# Fitting a nanobody to a pneumococcal LanC family protein

How does a binder cover a greasy helical surface while also accommodating the polar groups scattered through it? That is the problem posed by this site on the lanthionine synthetase LanC family protein of Streptococcus pneumoniae, where leucines, isoleucines and aromatic rings lie alongside lysine, histidine and serine. All structures and effects on binding described here are inferred by computation, and none is an experimental observation.

The target sequence, which may be one domain of the protein: FQYSLLFGDAGYLWLLLHLFSISKNQYYLQLANVTAKKLIENYDTLEEIDFALGKSGVLLSLIKYYQFTNDNTLKTFIHNSIWGNLSLFPTKRYSQRKHFRL

The starting nanobody (VHH): QVQLQESGGGLVQAGGSLRLSCAASGRTSSIIAMGWFRQAPGKEREFVAAILWDVPLTNYADSVKGRFTISRDNAKNTVYLQMNSLKPEDTAVYYCAAKILESGGGLRGYWGQGTQVTVSS

A model of the two together, with the target as the first chain:
């Protein structure tokens, strides 16, 4: 079971976006599109990973990719990933972890 | 280690306006997004509006689109909610929320304590 392939694809997406930004070669953006689709399709499998950076790293790469596309479906995916069912009451874990209750 | 301080709540007549502010302090170096949720008595906490920190991406609940505007001041680690054309249905405790990428990895969510907004008819 190899999570590093999905996490490696997030790093690959960053590289492709960088190469696009300096070269303006649409080939890199086309590869970024394919890579982003893979990340989106496999996002839910990362919640079985005891590895918090897996989802966070993927999400950050997709946010960066959004800046190049302005795709409304990607906008919805990003929003739900940040604020979905888990995020309606974010930080029960944080308030349970800390003595910052006033 | 992050604190959220809301301000700007109060009592206002229907059709009026309020501006909420939420300042983040402490370890704020990796804020990804901030937003507002609200909870009316006897109801579940619901999403109102959110804004990404480094990307011009905003989202609104359908019930507030066109009336509420979220904005941010990155230098002050502060998010604002301009609430116009207020209705009695907007009466709730409004909670600021932040999602922050911590250095050990992972996103962490933080709540504010909430500020009461009451809209009288």
């Amino acid at each position: 079971f190899q999570y590093s392939l999905l996490f490696g694809d997030a790093g690959y997406l960053w590289l492709l976006l960088h190469l696009f930004s300096i070269s303006k070669n649409q080939y890199y953006l086309q590869l970024a599109n394919v890579t982003a689709k893979k990340l989106i399709e496999n996002y839910d499998t990362l919640e079985e990973i005891d590895f918090a950076l897996g989802k966070s790293g993927v999400l950050l790469s997709l946010i960066k990719y959004y800046q190049f596309t302005n795709d409304n479906t990607l906008k919805t995916f990003i929003h739900n990933s940040i604020w979905g069912n888990l995020s309606l009451f974010p930080t029960k874990r944080y308030s349970q972890r800390k003595h910052f209750r006033l | 280690q992050v604190q959220l301080q809301e301000s700007g709540g109060g009592l206002v007549q229907a059709g009026g306006s309020l501006r909420l502010s939420c300042a983040a302090s402490g370890r704020t170096s990796s804020i990804i997004a901030m937003g507002w949720f609200r909870q009316a008595p006897g109801k579940e906490r619901e999403f109102v509006a959110a804004i990404l920190w480094d990307v011009p991406l905003t989202n609104y609940a359908d019930s507030v689109k066109g009336r509420f505007t979220i904005s941010r001041d990155n230098a002050k680690n502060t998010v604002y909610l301009q609430m116009n054309s207020l209705k009695p249905e907007d009466t709730a405790v409004y909670y600021c929320a932040a999602k922050i990428l911590e250095s050990g990895g992972g996103l962490r969510g933080y709540w504010g304590q909430g500020t009461q907004v009451t809209v009288s008819s």

Residues are numbered sequentially along each chain, not by an antibody scheme. At the start, binder Ala33, Phe37, Ala50, Ala97 and Lys99 gather around target Trp83, while the CDR2 loop lies against target Ile63, Tyr66, Gln67, Lys75 and His79. Every mutation is in the binder, and each mutant is compared with its parent, the best design so far.

## 1. p.Leu57Met

What happens when p.Leu57Met puts an unbranched side chain into CDR2? The mutation is expected to enhance affinity. Leu57 rests against target Tyr66 and Lys75, and methionine keeps both while reaching Ile78, probably thanks to its length and flexibility. The pose shifts: binder Asn59 gains a hydrogen bond to target His79, while binder Leu107 loses its backbone bond to target Ser56 and binder Trp111 leaves target Leu88. This mutant becomes the parent.

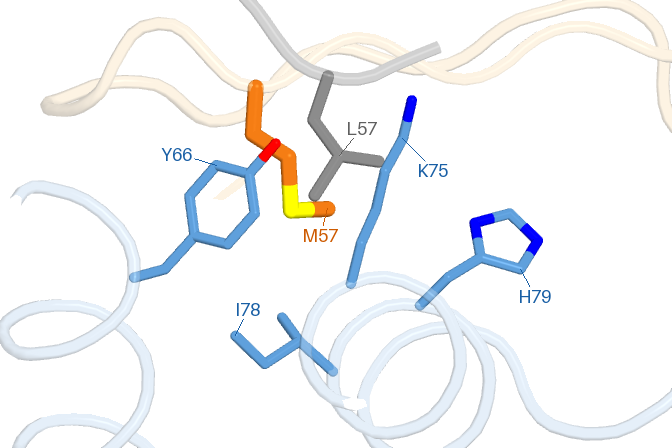
The p.Leu57Met site, with the old side chain in gray, the new one in orange, and target Tyr66, Lys75, Ile78 and His79 in blue. Only one of the repeated predictions is pictured each time, with dashes for its possible hydrogen bonds; the text goes by what most predictions agree on, which may be fewer bonds.

## 2. p.Lys99Leu

How does p.Lys99Leu, which removes a charge from CDR3, fare? It scores below the parent. Lys99 lies against target Ile82 and Trp83 and hydrogen-bonds to the Ile82 backbone, whereas leucine retains only the packing with Ile82. Binder Trp111 also loses target Phe89, and new contacts with target Leu60 and Ser56 apparently do not compensate. Lysine seems to do two jobs, packing with its carbon chain and bonding with its tip.

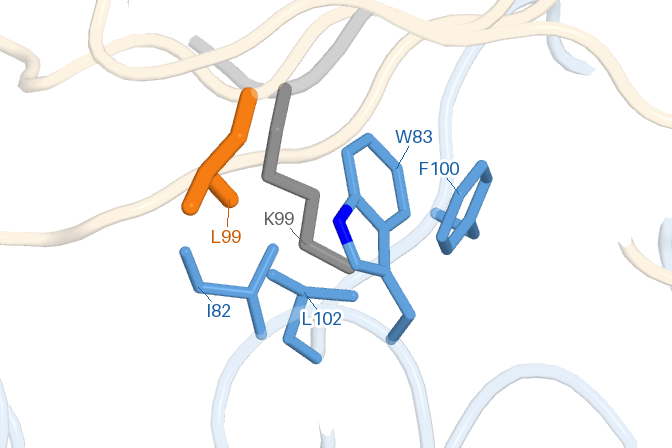
The p.Lys99Leu site with target Ile82, Trp83, Phe100 and Leu102.

## 3. p.Gly35Tyr

What does an aromatic ring in CDR1, from p.Gly35Tyr, bring? The mutant comes out far behind in the prediction. Gly35 only grazes target Trp83. The tyrosine version cannot be placed reliably on the target, so its contacts are unknown, though crowding near the tryptophan is a reasonable guess.

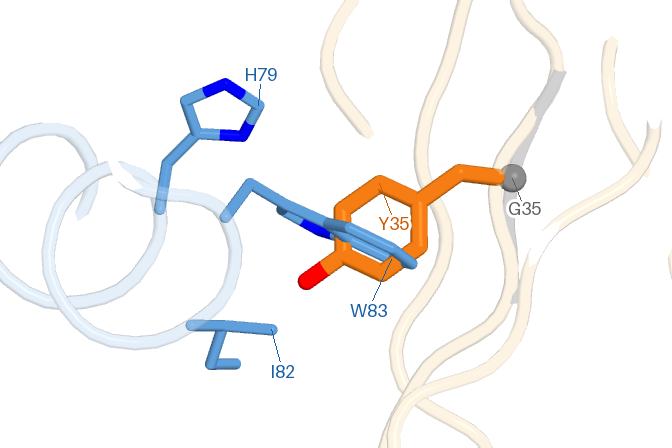
The p.Gly35Tyr mutant laid onto the parent's pose, with target His79, Ile82 and Trp83.

## 4. p.Gly35Thr

And a smaller, polar side chain at the same position, p.Gly35Thr? This is expected to be a much weaker binder than the parent. Threonine both packs against target Trp83 and hydrogen-bonds to it, but binder Ala50 loses its own contact with that ring. Taken with the tyrosine result, this suggests that glycine leaves space that Trp83 needs to settle among its neighbours.

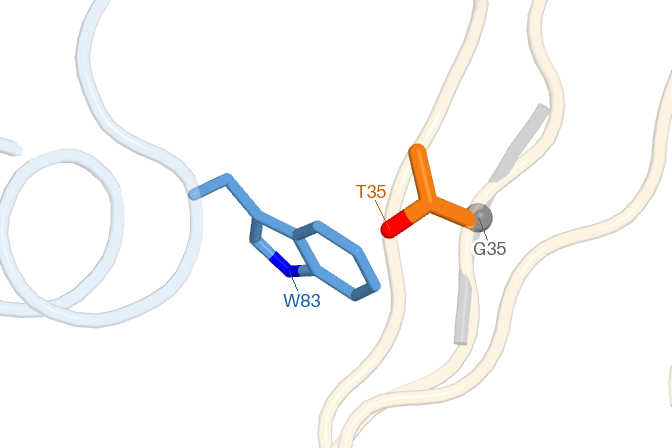
The p.Gly35Thr site beside target Trp83.

## 5. p.Thr58Tyr/p.Arg108Trp

What follows when p.Thr58Tyr/p.Arg108Trp adds aromatics to both CDR2 and CDR3? The pair is expected to reduce affinity sharply. In the parent, the Thr58 backbone hydrogen-bonds to target Lys75, and Arg108 leans on target His99. The mutant has no dependable modelled pose, so contacts cannot explain the drop, and neither mutation can be singled out.

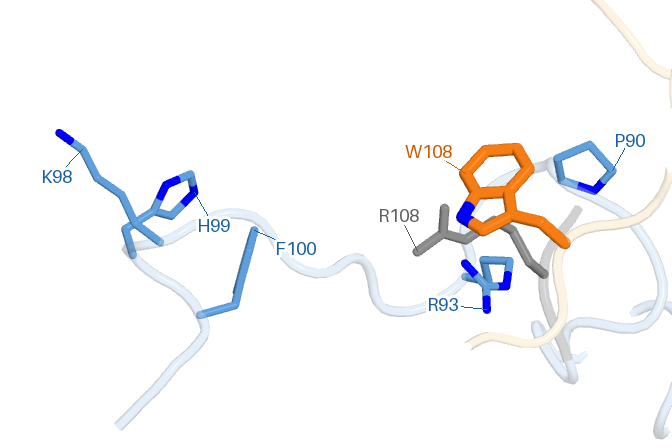
The p.Arg108Trp site with target Pro90, Arg93, Lys98, His99 and Phe100.

## 6. p.Gly109Tyr

How does CDR3 respond to a ring in place of glycine, p.Gly109Tyr? The mutant scores about level with the parent. Gly109 only brushes target His99 and Phe100, whereas tyrosine meets target Trp83 and Leu86 and hydrogen-bonds to the backbone of Ile82 and Trp83. The pose moves and binder Trp111 loses target Phe89, which may offset those gains. The parent keeps its glycine.

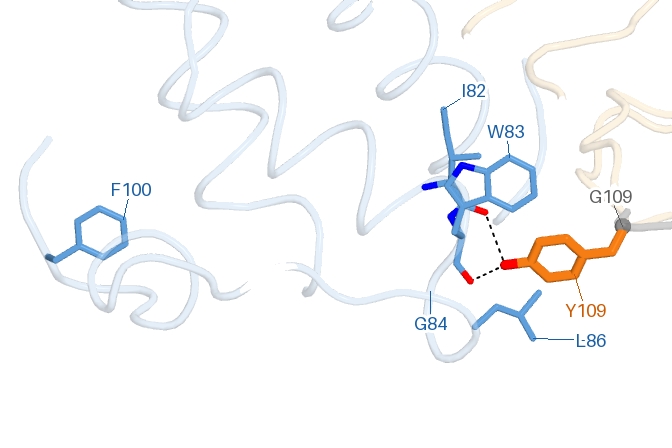
The p.Gly109Tyr site with target Ile82, Trp83, Gly84, Leu86 and Phe100.

## 7. p.Lys99Thr

What if the CDR3 lysine gives way to a short polar residue, p.Lys99Thr? A weaker binder is expected. The pose shifts, and threonine, like leucine, touches target Ile82 but loses both the bond to its backbone and the contact with Trp83. Polarity alone seems insufficient without lysine's reach.

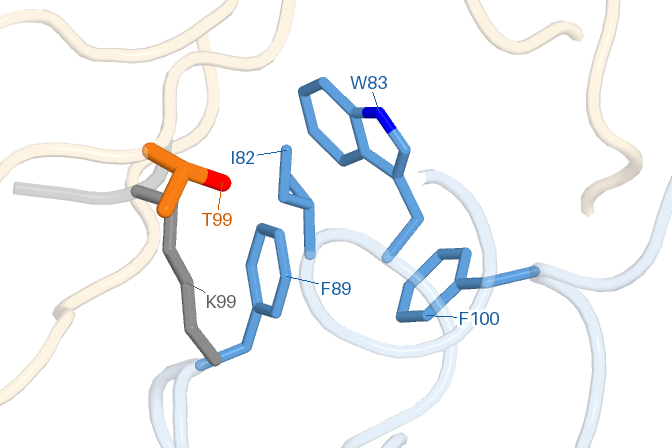
The p.Lys99Thr site with target Ile82, Trp83, Phe89 and Phe100.

## 8. p.Leu52Met

What does a second methionine in CDR2, p.Leu52Met, do? Predicted affinity is about the same. Leu52 sits against target Ile63, and methionine adds target Ile82 as the pose adjusts. Either hydrophobic side chain appears to suit this patch, and the mutation is not carried forward.

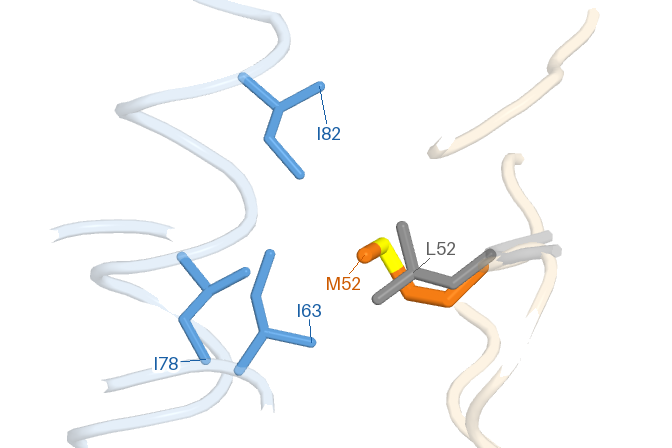
The p.Leu52Met site with target Ile63, Ile78 and Ile82.

## 9. p.Arg108Thr

Does it matter if p.Arg108Thr takes a long, charged side chain out of CDR3? The prediction is essentially a tie. Arg108 packs against target His99, while threonine merely skims target Arg97, Lys98 and His99. The arginine's contact therefore seems to contribute little. The parent stands.

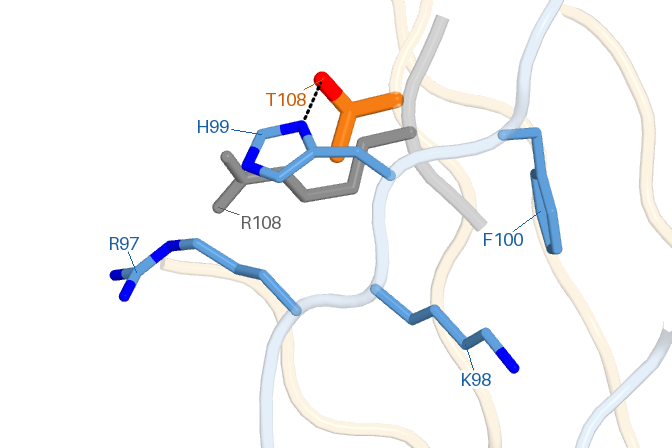
The p.Arg108Thr site with target Arg97, Lys98, His99 and Phe100.

## 10. p.Ala50Leu

What comes of more hydrophobic bulk in CDR2, with p.Ala50Leu? It is expected to reduce affinity. Ala50 touches target Trp83, and leucine adds His79, but the pose changes. Binder Ile32, Phe47 and Leu52 gain target Leu60, Trp83 and Ile78, respectively. In exchange, binder Ala33 loses target Trp83, and binder Leu52 and Val55 lose target Ile63. The larger side chain probably pushes the nanobody out of a more favorable fit.

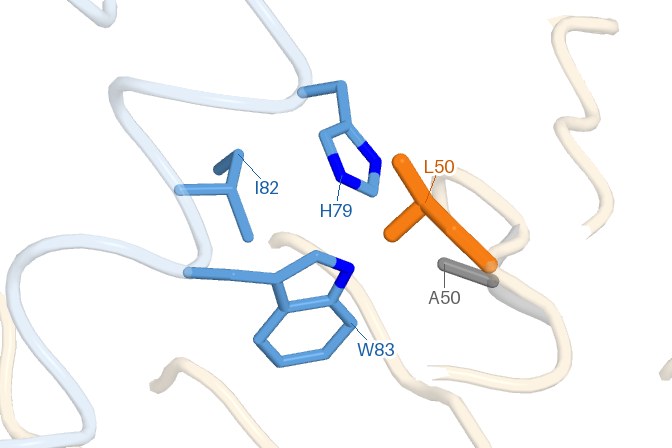
The p.Ala50Leu site, with the parent laid onto the new pose, beside target His79, Ile82 and Trp83.

## 11. p.Gly106Pro/p.Gly109Ala

What happens when p.Gly106Pro/p.Gly109Ala replaces two flexible glycines in CDR3? The mutant comes out ahead in the prediction. The Gly106 backbone hydrogen-bonds to target Ser56 and to the backbone of target Ile49, and proline trades those bonds for packing against Ile49. Ala109 has no lasting target contact, where glycine had only glancing ones. Binder Leu107 gains target Ile82, while binder Asn59 loses its bond to target His79 and binder Trp111 leaves target Phe89.

Both mutations restrict backbone motion, so the loop may pay less to adopt its bound shape, but their effects cannot be separated. Both join Met57 in the new parent.

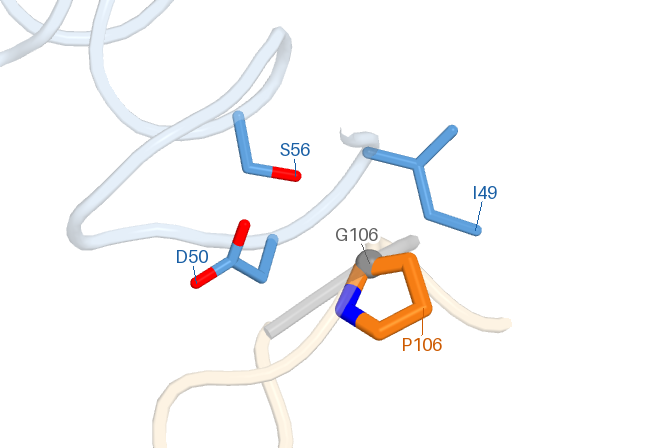
The p.Gly106Pro site with target Ile49, Asp50 and Ser56.

## 12. p.Leu52Met/p.Met57Leu

What if leucine and methionine change places in CDR2, as p.Leu52Met/p.Met57Leu? The swap scores below the parent. Met52 again adds target Ile82 to Ile63, and Leu57 here reaches the same target Tyr66, Lys75 and Ile78 as methionine, so the contacts do not explain the loss. The earlier single mutants make position 57 the likelier cause. If so, methionine's advantage may lie in how comfortably it fits, beyond simply reaching Ile78.

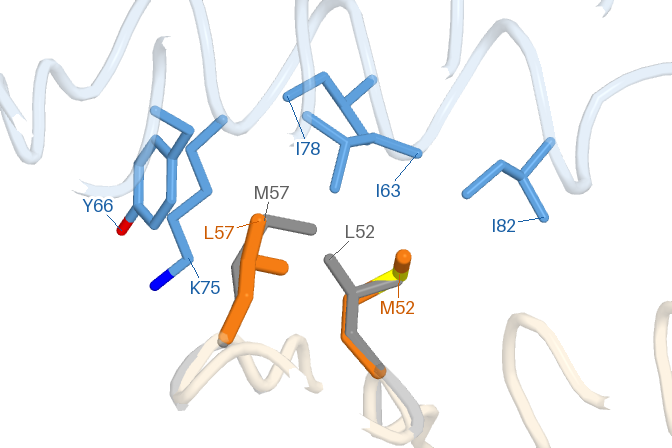
The p.Leu52Met/p.Met57Leu sites, with the parent laid onto the new pose, among target Ile63, Tyr66, Lys75, Ile78 and Ile82.

## 13. p.Ile100Val/p.Gly104Asn

How does the CDR3 pair p.Ile100Val/p.Gly104Asn compare? It is expected to leave affinity about unchanged. Neither isoleucine nor valine at binder position 100 holds a target contact, and position 104 exchanges a faint touch on target Asp50 for one on Ile49. Binder Met57 picks up target His79, with no evident benefit. Neither mutation is kept.

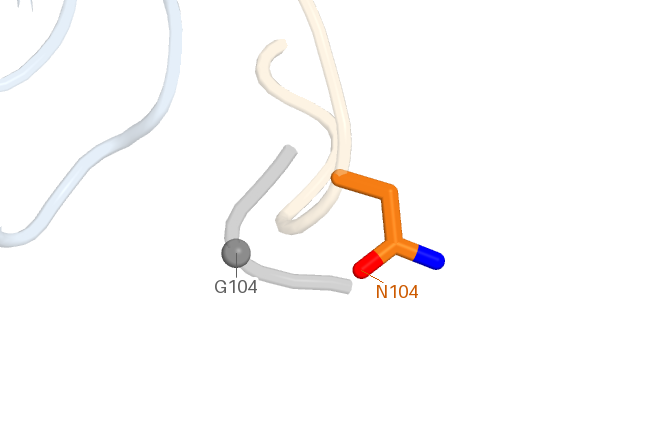
The p.Gly104Asn site, with the parent laid onto the new pose and no target residue near enough to draw.

## 14. p.Ile32Val/p.Thr58Glu

What about trimming CDR1 and adding a charge to CDR2, with p.Ile32Val/p.Thr58Glu? Mutant and parent score about alike. Ile32 grazes target Leu60, Ile63 and Ile82, whereas valine settles against Leu60. Glu58 preserves the hydrogen bond to target Lys75, which comes from the binder's backbone. The parent is retained.

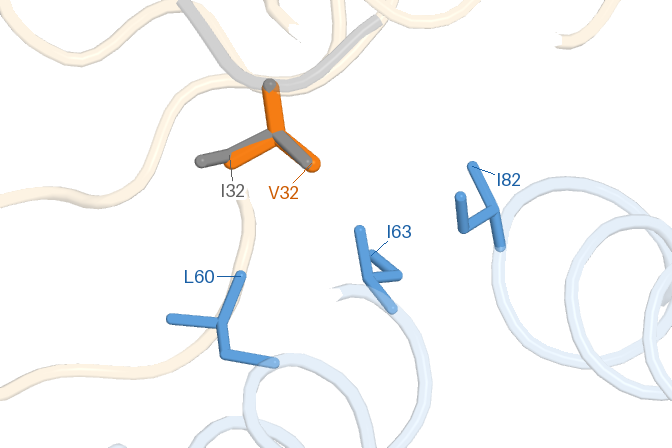
The p.Ile32Val site, with the parent laid onto the new pose, near target Leu60, Ile63 and Ile82.

## 15. p.Ser30Gly/p.Gly104Asn

What results when p.Ser30Gly/p.Gly104Asn adds a glycine to CDR1 and removes one from CDR3? The prediction hardly moves. Position 30 has no stable target contact with either residue, and position 104 only skims target Asp50 before and after. Both seem peripheral, and the parent stays.

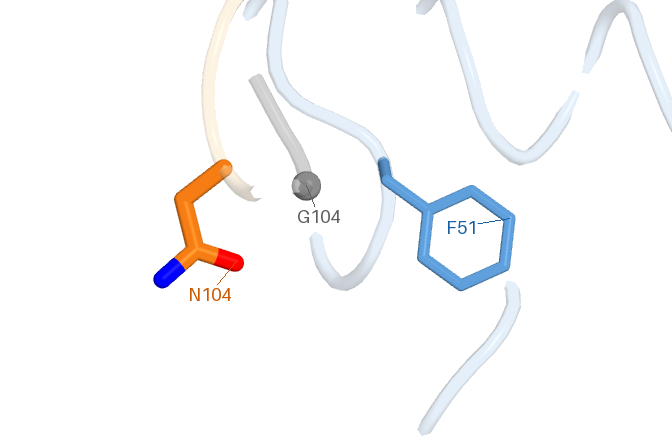
The p.Gly104Asn site with target Phe51.

## 16. p.Gly104Asn

What does p.Gly104Asn do alone in CDR3? It comes out even in the prediction and is not adopted. Asparagine, like glycine, scarcely meets target Asp50. This makes it unlikely that the two pairs containing it conceal large, opposing effects.

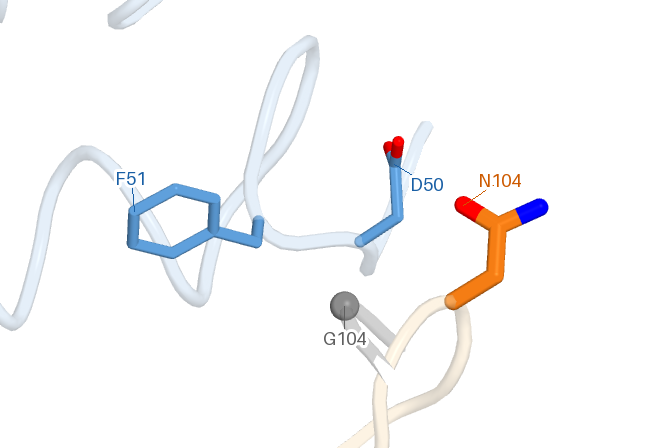
The p.Gly104Asn site with target Asp50 and Phe51.

## 17. p.Thr58Glu

How does p.Thr58Glu fare by itself in CDR2? No appreciable change in affinity is expected. Glutamate might seem a natural partner for target Lys75, but the modelled link remains the backbone hydrogen bond that threonine also makes. The parent keeps Thr58.

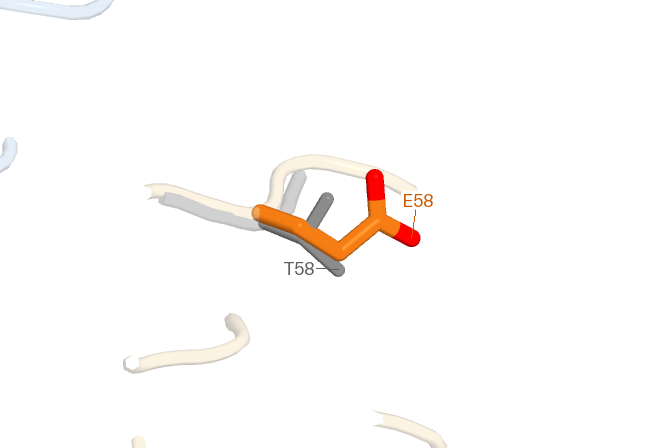
The p.Thr58Glu site, with no target residue close enough to draw.

## The resulting design and what the target favors

The best design overall is p.Leu57Met/p.Gly106Pro/p.Gly109Ala. It is expected to be a much stronger binder than the starting nanobody, although confidence in its predicted interface is only moderate.

Its sequence: QVQLQESGGGLVQAGGSLRLSCAASGRTSSIIAMGWFRQAPGKEREFVAAILWDVPMTNYADSVKGRFTISRDNAKNTVYLQMNSLKPEDTAVYYCAAKILESGGPLRAYWGQGTQVTVSS

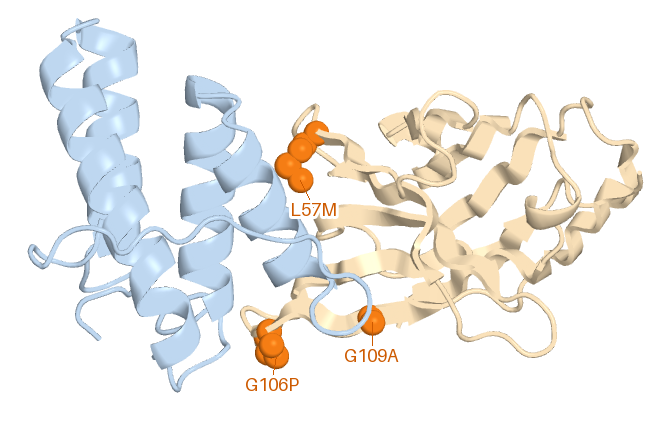
The whole final complex, with the target in pale blue, the binder in pale orange, and the side chains from p.Leu57Met/p.Gly106Pro/p.Gly109Ala as orange spheres.

The predictions favor a binder that surrounds target Trp83 and leaves it room. Binder Ala33, Ala50 and Ala97 supply small nonpolar surfaces, Phe37 adds a ring, and Gly35 appears to keep the space open. Binder Lys99 is preferred over leucine or threonine, probably because it both packs against target Ile82 and Trp83 and reaches the Ile82 backbone. In the framework, Phe47 covers target His79 and Ser87, while Phe37 and Trp111 meet target Leu86.

Along the helices, the predictions favor hydrophobic CDR2 side chains: leucine or methionine at 52 against target Ile63, Val55 against target Ile63, Tyr66 and Gln67, and flexible Met57 across target Tyr66, Lys75 and Ile78. Binder position 58 bonds through its backbone and accepts threonine or glutamate. In CDR3, Pro106 and Ala109 are favored as a pair, with the proline on target Ile49 and binder Leu107 on target Ile82.

The predictions argue against enlarging binder positions 35 or 50, shortening Lys99, or placing large aromatics at 58 and 108 together. On this surface, an added contact seems to matter less than preserving the fit around target Trp83.